Researcher: The target is an abortive phage infection protein from Bacillales, possibly a single domain of it: MTEEEIKNAINRLRNREIEELYVKHEDFMAFREVLVVQDDFKHFKGIAQHGGNVVYRYLDTLRS

The starting binder is a nanobody, numbered sequentially along its chain: QVQLVQSGGGLVQAGGSLRLSCAASVRISSFDRMGWYRQAPGKQRELVADITPGGIPIYADSGKGRFTISRDNAKNTVYLQMNRLKPEDTAVYYCHADSILEDVPDAWGQGTQVTVSS

Here is the predicted structure of the unmutated complex.
């Protein structure tokens, strides 16, 4: 995934256009680098899947 | 369980400097952000600074321009350099390690008192 594709996917999740975002293990590190600098980073939750894949959700309240 | 051990607090006069340290019992690359929160009496705990695995700092407005966060992966340690301290910076400072993954719980340090006298 490109950085622009990652930002778009994060926005769709943030804006509730999608409820879950599936990220394959091969895209995980690129996705993580964009996600960890988001202002609302602490609203995101990741659910580990088989093979190093992750499903992301956006929470109404902060994780911490 | 992850352990975060803090050091470096204390009493300092206004205009002075302190460096806080936070050593982790696991590799700090395991976390998505590590950083510092502070809590003054009667106030809610607030973010001061975070740092990403790639070393990108994220500062709250309260210490911007005066505080510098850094990491040393070889020592599993995060540092907060606090310069030009003000009495308003007086608080208990807590190290925090945060993971986005649900099965990795957050970790908090024990707290370090910072007192800035006028």
């Amino acid at each position: 995934m490109t950085e622009e594709e990652i930002k778009n996917a994060i926005n769709r999740l943030r804006n509730r256009e999608i409820e879950e975002l599936y990220v394959k293990h091969e895209d995980f590190m690129a996705f993580r680098e964009v996600l960890v600098v988001q202002d609302d980073f602490k609203h995101f939750k990741g659910i580990a899947q088989h093979g190093g894949n992750v499903v992301y959700r956006y929470l109404d309240t902060l994780r911490s | 369980q992850v352990q975060l051990v803090q050091s470096g607090g204390g009493l300092v006069q206004a205009g002075g400097s302190l460096r806080l340290s936070c050593a982790a019992s696991v590799r700090i690359s395991s976390f998505d952000r590590m950083g510092w929160y502070r809590q003054a009496p009667g106030k809610q705990r607030e973010l001061v600074a975070d740092i990403t695995p790639g070393g990108i700092p994220i500062y709250a407005d309260s210490g911007k321009g005066r505080f510098t966060i850094s990491r040393d992966n070889a020592k599993n340690t995060v540092y907060l350099q606090m310069n030009r301290l003000k009495p308003e910076d007086t608080a208990v400072y807590y190290c925090h390690a945060d993971s986005i993954l649900e099965d990795v719980p957050d970790a908090w340090g024990q707290g370090t008192q910072v007192t800035v006298s006028s």

Modeller: Every structure and outcome here is computed by prediction, and none is measured in an assay.

Researcher: The first candidate is P53S/L101F. Binder P53 in CDR2 grazes target R32, and L101 in CDR3 rests on target G46 and V54. Any binding penalty?

Modeller: Yes, a predicted penalty, so the start remains the working design. S53 still grazes R32, and F101 additionally reaches target F28 and A48. But binder D50 loses its salt bridge to target K42, and binder E102 its backbone hydrogen bond to G46. The larger ring may gain packing by shifting the loop.

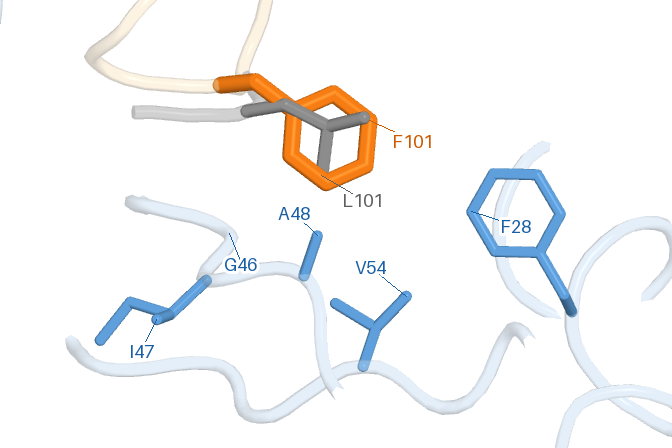
L101F beside target F28, G46, A48 and V54, with the old side chain gray, the new one orange and target residues blue. Here and below, any dashes link polar atoms that lie close in one sampled model; the discussion ignores those that don't recur across predictions.

Researcher: How does D32E/I58V/L101Y rank? Binder D32 in CDR1 forms a salt bridge with target R32 and lies against V36 and F41. I58 brushes target V36, and L101 covers G46 and V54.

Modeller: Far below the working design, with no reliable complex predicted. Glutamate keeps the charge but may overreach, while tyrosine brings bulk and a hydroxyl to a nonpolar patch. Their effects can't be separated.

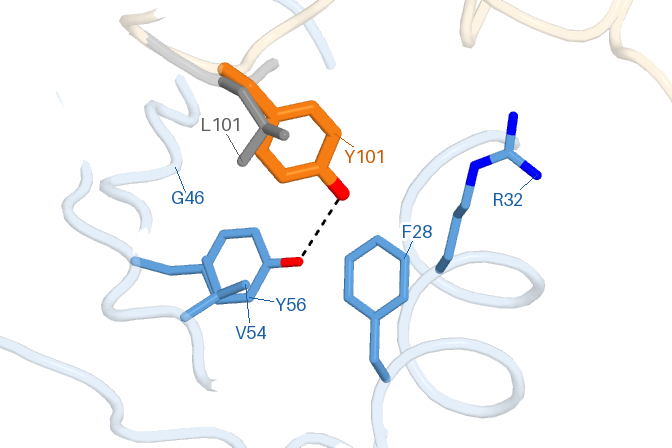
L101Y near target F28, G46 and V54.

Researcher: Were the binder to carry D32I/P53W/I100L, how would it fare? D32 pairs with target R32, which P53 skims. I100 nestles among target L35, F41, F44, K45 and Y56, its backbone bonded to G46.

Modeller: Likely far worse, and the model can't place it convincingly. Isoleucine can't form a salt bridge, a plausible cost, though the added bulk at 53 or altered branching at 100 could contribute.

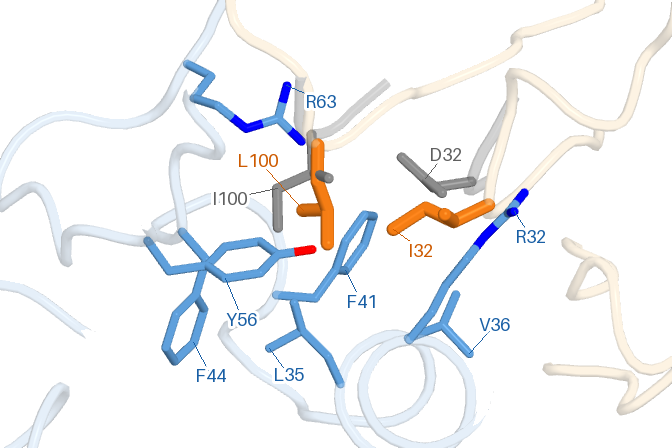
I100L and D32I among target R32, L35, V36, F41 and Y56.

Researcher: Does S99W/E102H tend to improve or spoil binding? In CDR3, S99 makes a backbone hydrogen bond to target R63, while E102 lies along target K45 and pairs with the G46 backbone.

Modeller: It's predicted to spoil it badly, leaving no trustworthy arrangement. Tryptophan may crowd the loop, and histidine removes a negative charge beside a lysine.

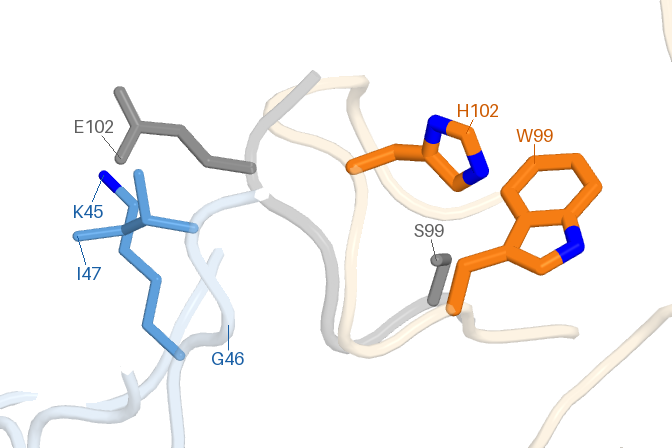
E102H and S99W with target K45, G46 and I47.

Researcher: Any penalty from R33H/I56V/D103V? Binder R33 in CDR1 hydrogen-bonds to the backbone of target V36 and Q38 and leans on F41. I56 touches target V37, and D103 just reaches A48.

Modeller: Yes, a computed penalty. H33 keeps V36 and F41 but loses Q38, perhaps for lack of reach. Neither valine holds a steady contact. Binder P53 now meets V36, but T52 leaves it, and framework Y37 loses its hydrogen bond to target K42.

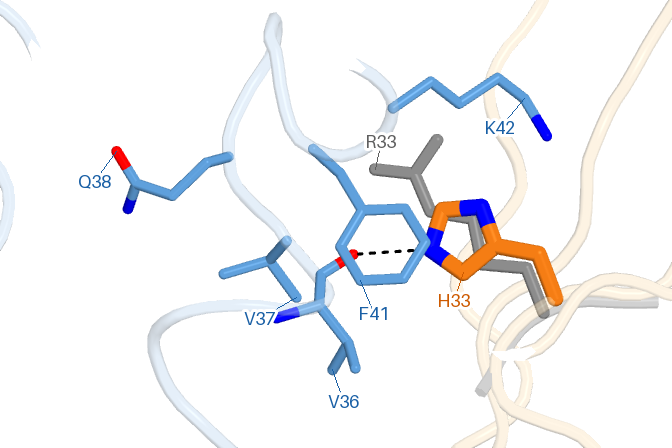
R33H beside target V36, Q38 and F41.

Researcher: Where does P53S/I100Y/E102S rank? P53 is at the edge of target R32, I100 fills the hydrophobic patch around target F41, and E102 flanks K45.

Modeller: Far below the working design in the prediction, without a dependable binding mode. Tyrosine may be too broad and rigid for that patch, and serine gives up glutamate's length and charge.

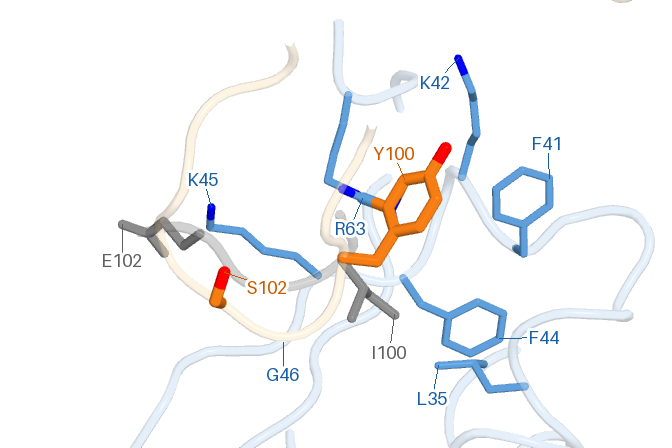
I100Y and E102S near target L35, F41, K45 and G46.

Researcher: How would F31M/D32Y/T52S fare? Binder F31 bonds to target R32 through backbone, D32 pairs with that arginine, and T52 rests against target V36.

Modeller: Likely much worse; no convincing complex emerges. Methionine could keep a backbone bond, so I suspect more the lost charge at 32 or the methyl group removed at 52.

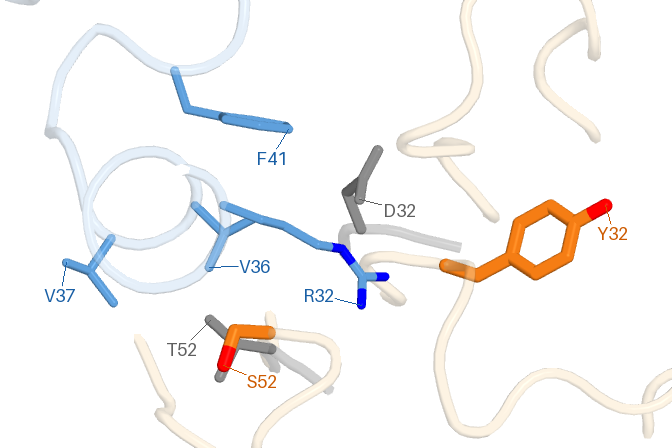
D32Y and T52S laid onto the working design's pose, by target R32, V36 and F41.

Researcher: Does I100Q/E102Q help or hurt? Both old residues pair with the backbone of target G46, I100 amid hydrophobic side chains and E102 alongside K45.

Modeller: It's expected to hurt greatly, and the docking becomes uncertain. Burying a polar amide at 100 probably costs hydrogen bonds to water, while Q102 no longer complements the lysine's charge.

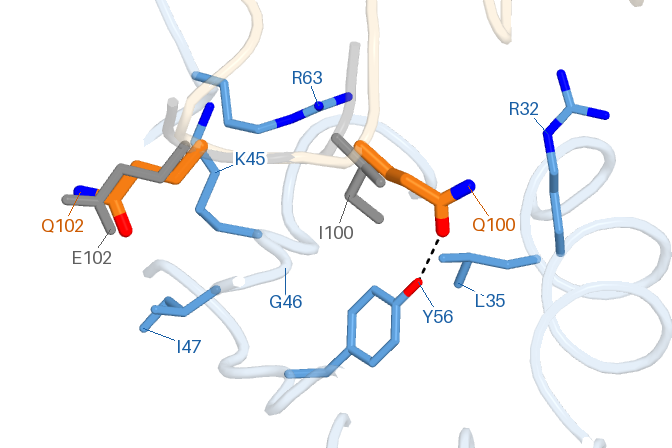
I100Q and E102Q with target L35, K45, G46 and Y56.

Researcher: Any cost to T52A/L101F/D103Q? T52 contacts target V36, L101 sits over G46 and V54, and D103 grazes A48.

Modeller: A large predicted cost, with no credible placement. An earlier candidate with F101 still docked, so that ring alone seems insufficient to explain it. Trimming T52 may add to the damage.

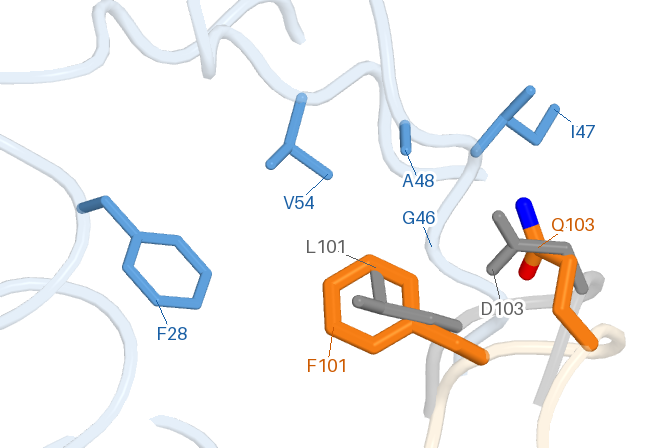
L101F and D103Q near target F28, G46, A48 and V54.

Researcher: How does S99R/L101A/E102P rank? These CDR3 residues meet target R63, V54 and K45 respectively, and the latter two also touch G46.

Modeller: Far below the working design, its computed position unresolved. Proline lacks the backbone NH used in strand pairing, alanine removes packing, and arginine puts a positive charge near R63. Any of these could matter.

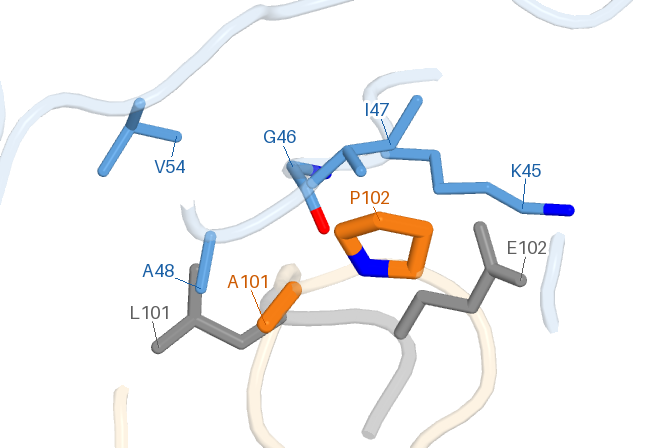
E102P and L101A laid onto the working design's pose, beside target K45, G46 and V54.

Researcher: What would D98Y/L101F/D106G do? In CDR3, D98 forms salt bridges with target K42 and R63, L101 contacts G46 and V54, and D106 brushes S64.

Modeller: It would likely fare far worse, with no firm fit. Tyrosine can't replace those salt bridges, and glycine may loosen the loop.

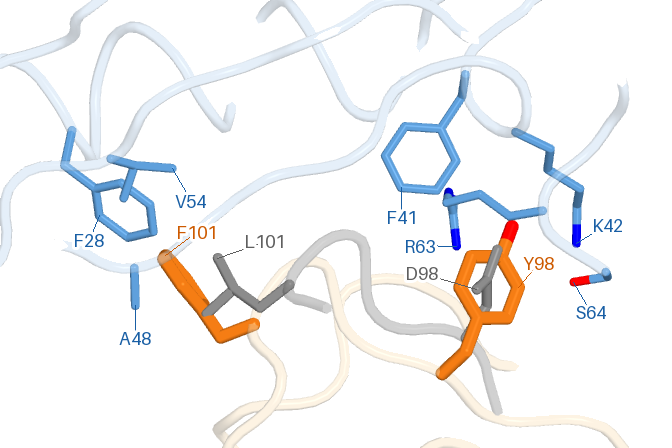
D98Y and L101F laid onto the working design's pose, near target K42, V54 and R63.

Researcher: Does R33I/P53I/L101V improve or spoil things? R33 bonds to the target backbone at V36 and Q38, P53 skims R32, and L101 lies on G46 and V54.

Modeller: It severely spoils predicted binding, and the complex is ill defined. Isoleucine's side chain can't donate R33's hydrogen bonds, and valine may fall short of V54.

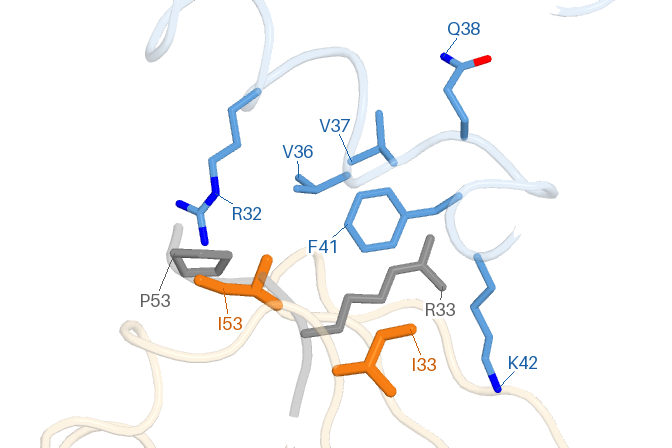
R33I and P53I by target R32, V36, Q38 and F41.

Researcher: Any penalty from R33A/I100M/D106E? R33 and I100 both press on target F41 and bond to target backbone, while D106 hardly reaches S64.

Modeller: A heavy one in the model, which finds no reliable orientation. Alanine strips away R33's side-chain bonds and packing. That could be enough, so this says little about methionine at 100.

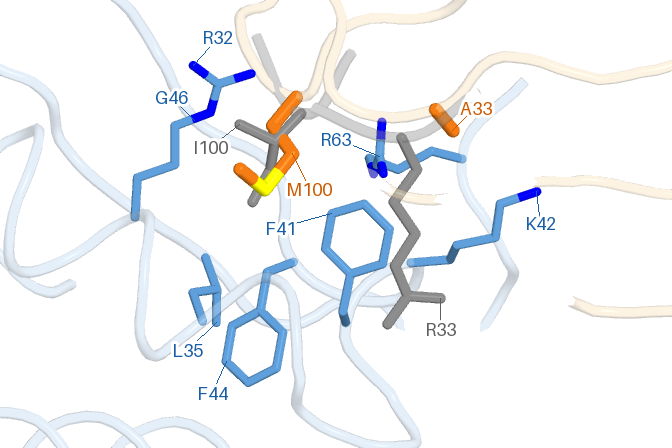
I100M and R33A among target L35, F41, F44 and G46.

Researcher: Where does P53S/L101F/E102D rank? It adds a swap to the first candidate, at the glutamate lying along target K45 and bonded to G46.

Modeller: Predicted below the working design, which is still the start. S53 hydrogen-bonds to target R32, F101 again reaches F28 and A48, and binder D102 and D106 form salt bridges with K45 and K42 respectively. Yet position 102 lacks its G46 bond, and binder Y37 and D50 both release K42. The new contacts apparently don't compensate.

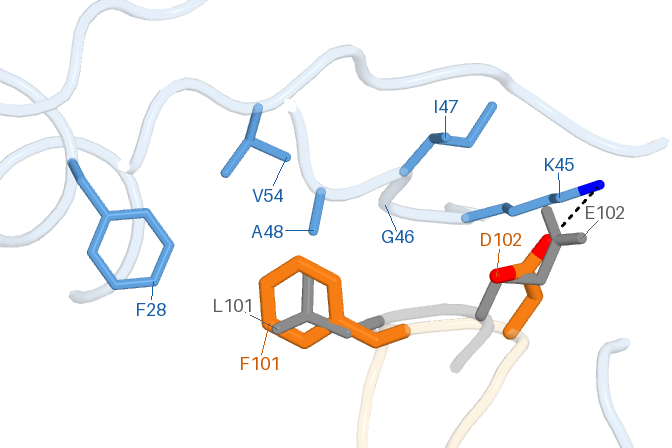
L101F and E102D with target F28, K45, G46 and V54.

Researcher: How would I56L/S99N fare? Binder I56 in CDR2 rests on target V37, and S99 has its backbone bond to target R63.

Modeller: Likely better, and it becomes the working design. L56 and N99 keep those contacts. Binder Y37 gains a hydrogen bond to target S64, while T52 leaves V36 and D98 loses its K42 salt bridge. The contacts don't explain the gain, and neither swap can be credited alone.

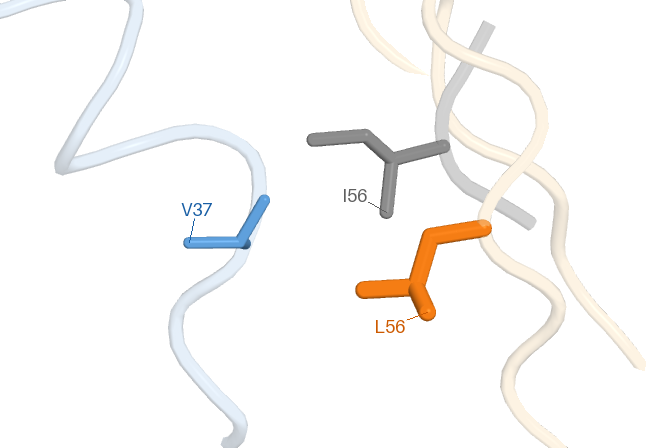
I56L beside target V37.

Researcher: On that design, does L56V/I100M/D103S help or hurt? L56 touches target V37, I100 sits among L35, F41, F44, K45 and Y56, and D103 grazes A48.

Modeller: It's predicted to help, and is carried forward. M100 keeps the G46 bond and that packing, except against K45. V56 has no steady contact, and S103 still grazes A48. Binder S29 makes a backbone bond to target R32, T52 regains V36, D98 settles against F41, and Y37 lets go of S64.

Flexible methionine may suit the hydrophobic patch, though it isn't isolated here. M100 and V56 each appeared in a poorer candidate that also replaced R33, which points to that arginine's importance.

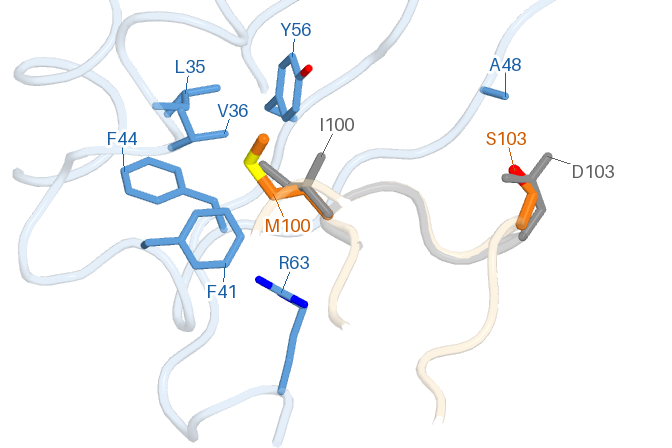
I100M and D103S with target L35, F41, F44, A48 and Y56.

Researcher: Any penalty from L101N/S103R? L101 covers target G46 and V54, and S103 brushes A48.

Modeller: Yes, a modelled penalty, so the working design stands. N101 loses V54 and only skims G46, and R103 finds no stable partner, although binder E102 picks up target I47. A polar amide probably replaces leucine's hydrophobic packing poorly.

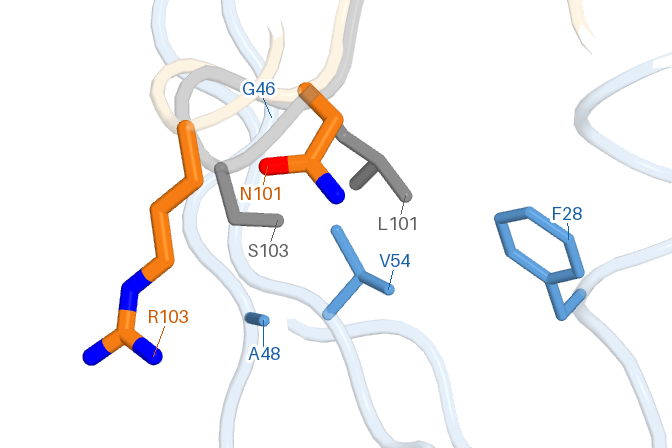
L101N and S103R near target G46, A48 and V54.

Researcher: How does D98R/N99Y rank? D98 rests on target F41 and forms salt bridges with K42 and R63, while N99 has the backbone bond to R63.

Modeller: Far below the working design, with no convincing complex predicted. Arginine at 98 probably repels both basic partners, and tyrosine may crowd position 99.

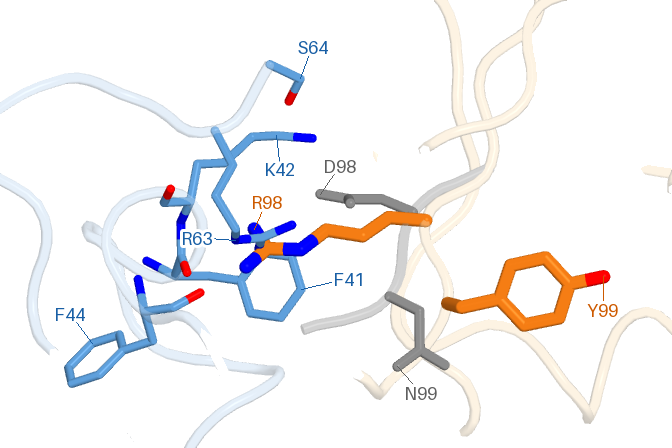
D98R and N99Y laid onto the working design's pose, by target F41, K42 and R63.

Researcher: Which design is best overall?

Modeller: The one carrying I56V/S99N/I100M/D103S. It's predicted to bind far better than the start, with moderate confidence in its interface: QVQLVQSGGGLVQAGGSLRLSCAASVRISSFDRMGWYRQAPGKQRELVADITPGGVPIYADSGKGRFTISRDNAKNTVYLQMNRLKPEDTAVYYCHADNMLESVPDAWGQGTQVTVSS

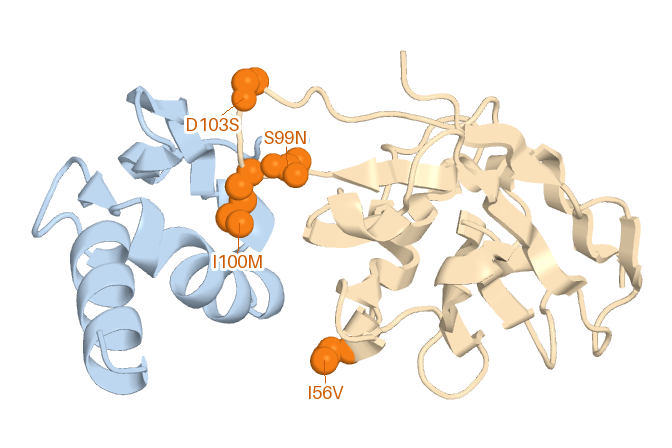
The whole final complex, with the target pale blue, the binder pale orange and side chains that differ from the start as orange spheres.

Researcher: What does this target want from a binder?

Modeller: The predictions favor a hydrophobic CDR3 segment surrounded by acidic side chains. Binder M100 packs into target L35, F41, F44 and Y56, L101 covers G46 and V54, and the backbone at 100 and 102 pairs with G46. In the best design, binder D32 meets target R32, D50 meets K42, D98 meets K42 and R63, and E102 meets K45.

They also favor keeping binder R33 for the target backbone at V36 and Q38, Y37 for K42, and T52 for V36. Binder positions 29 and 31 add backbone bonds to target R32, and a small polar residue suits 99, beside R63. Positions 56 and 103 need little direct contact.

Because swaps came in groups, the cautions are inferences. The predictions disfavor removing or reversing the negative charges at 32, 98 and 102, shortening R33, putting bulky residues at 99, and placing aromatic or polar side chains at 100 or 101.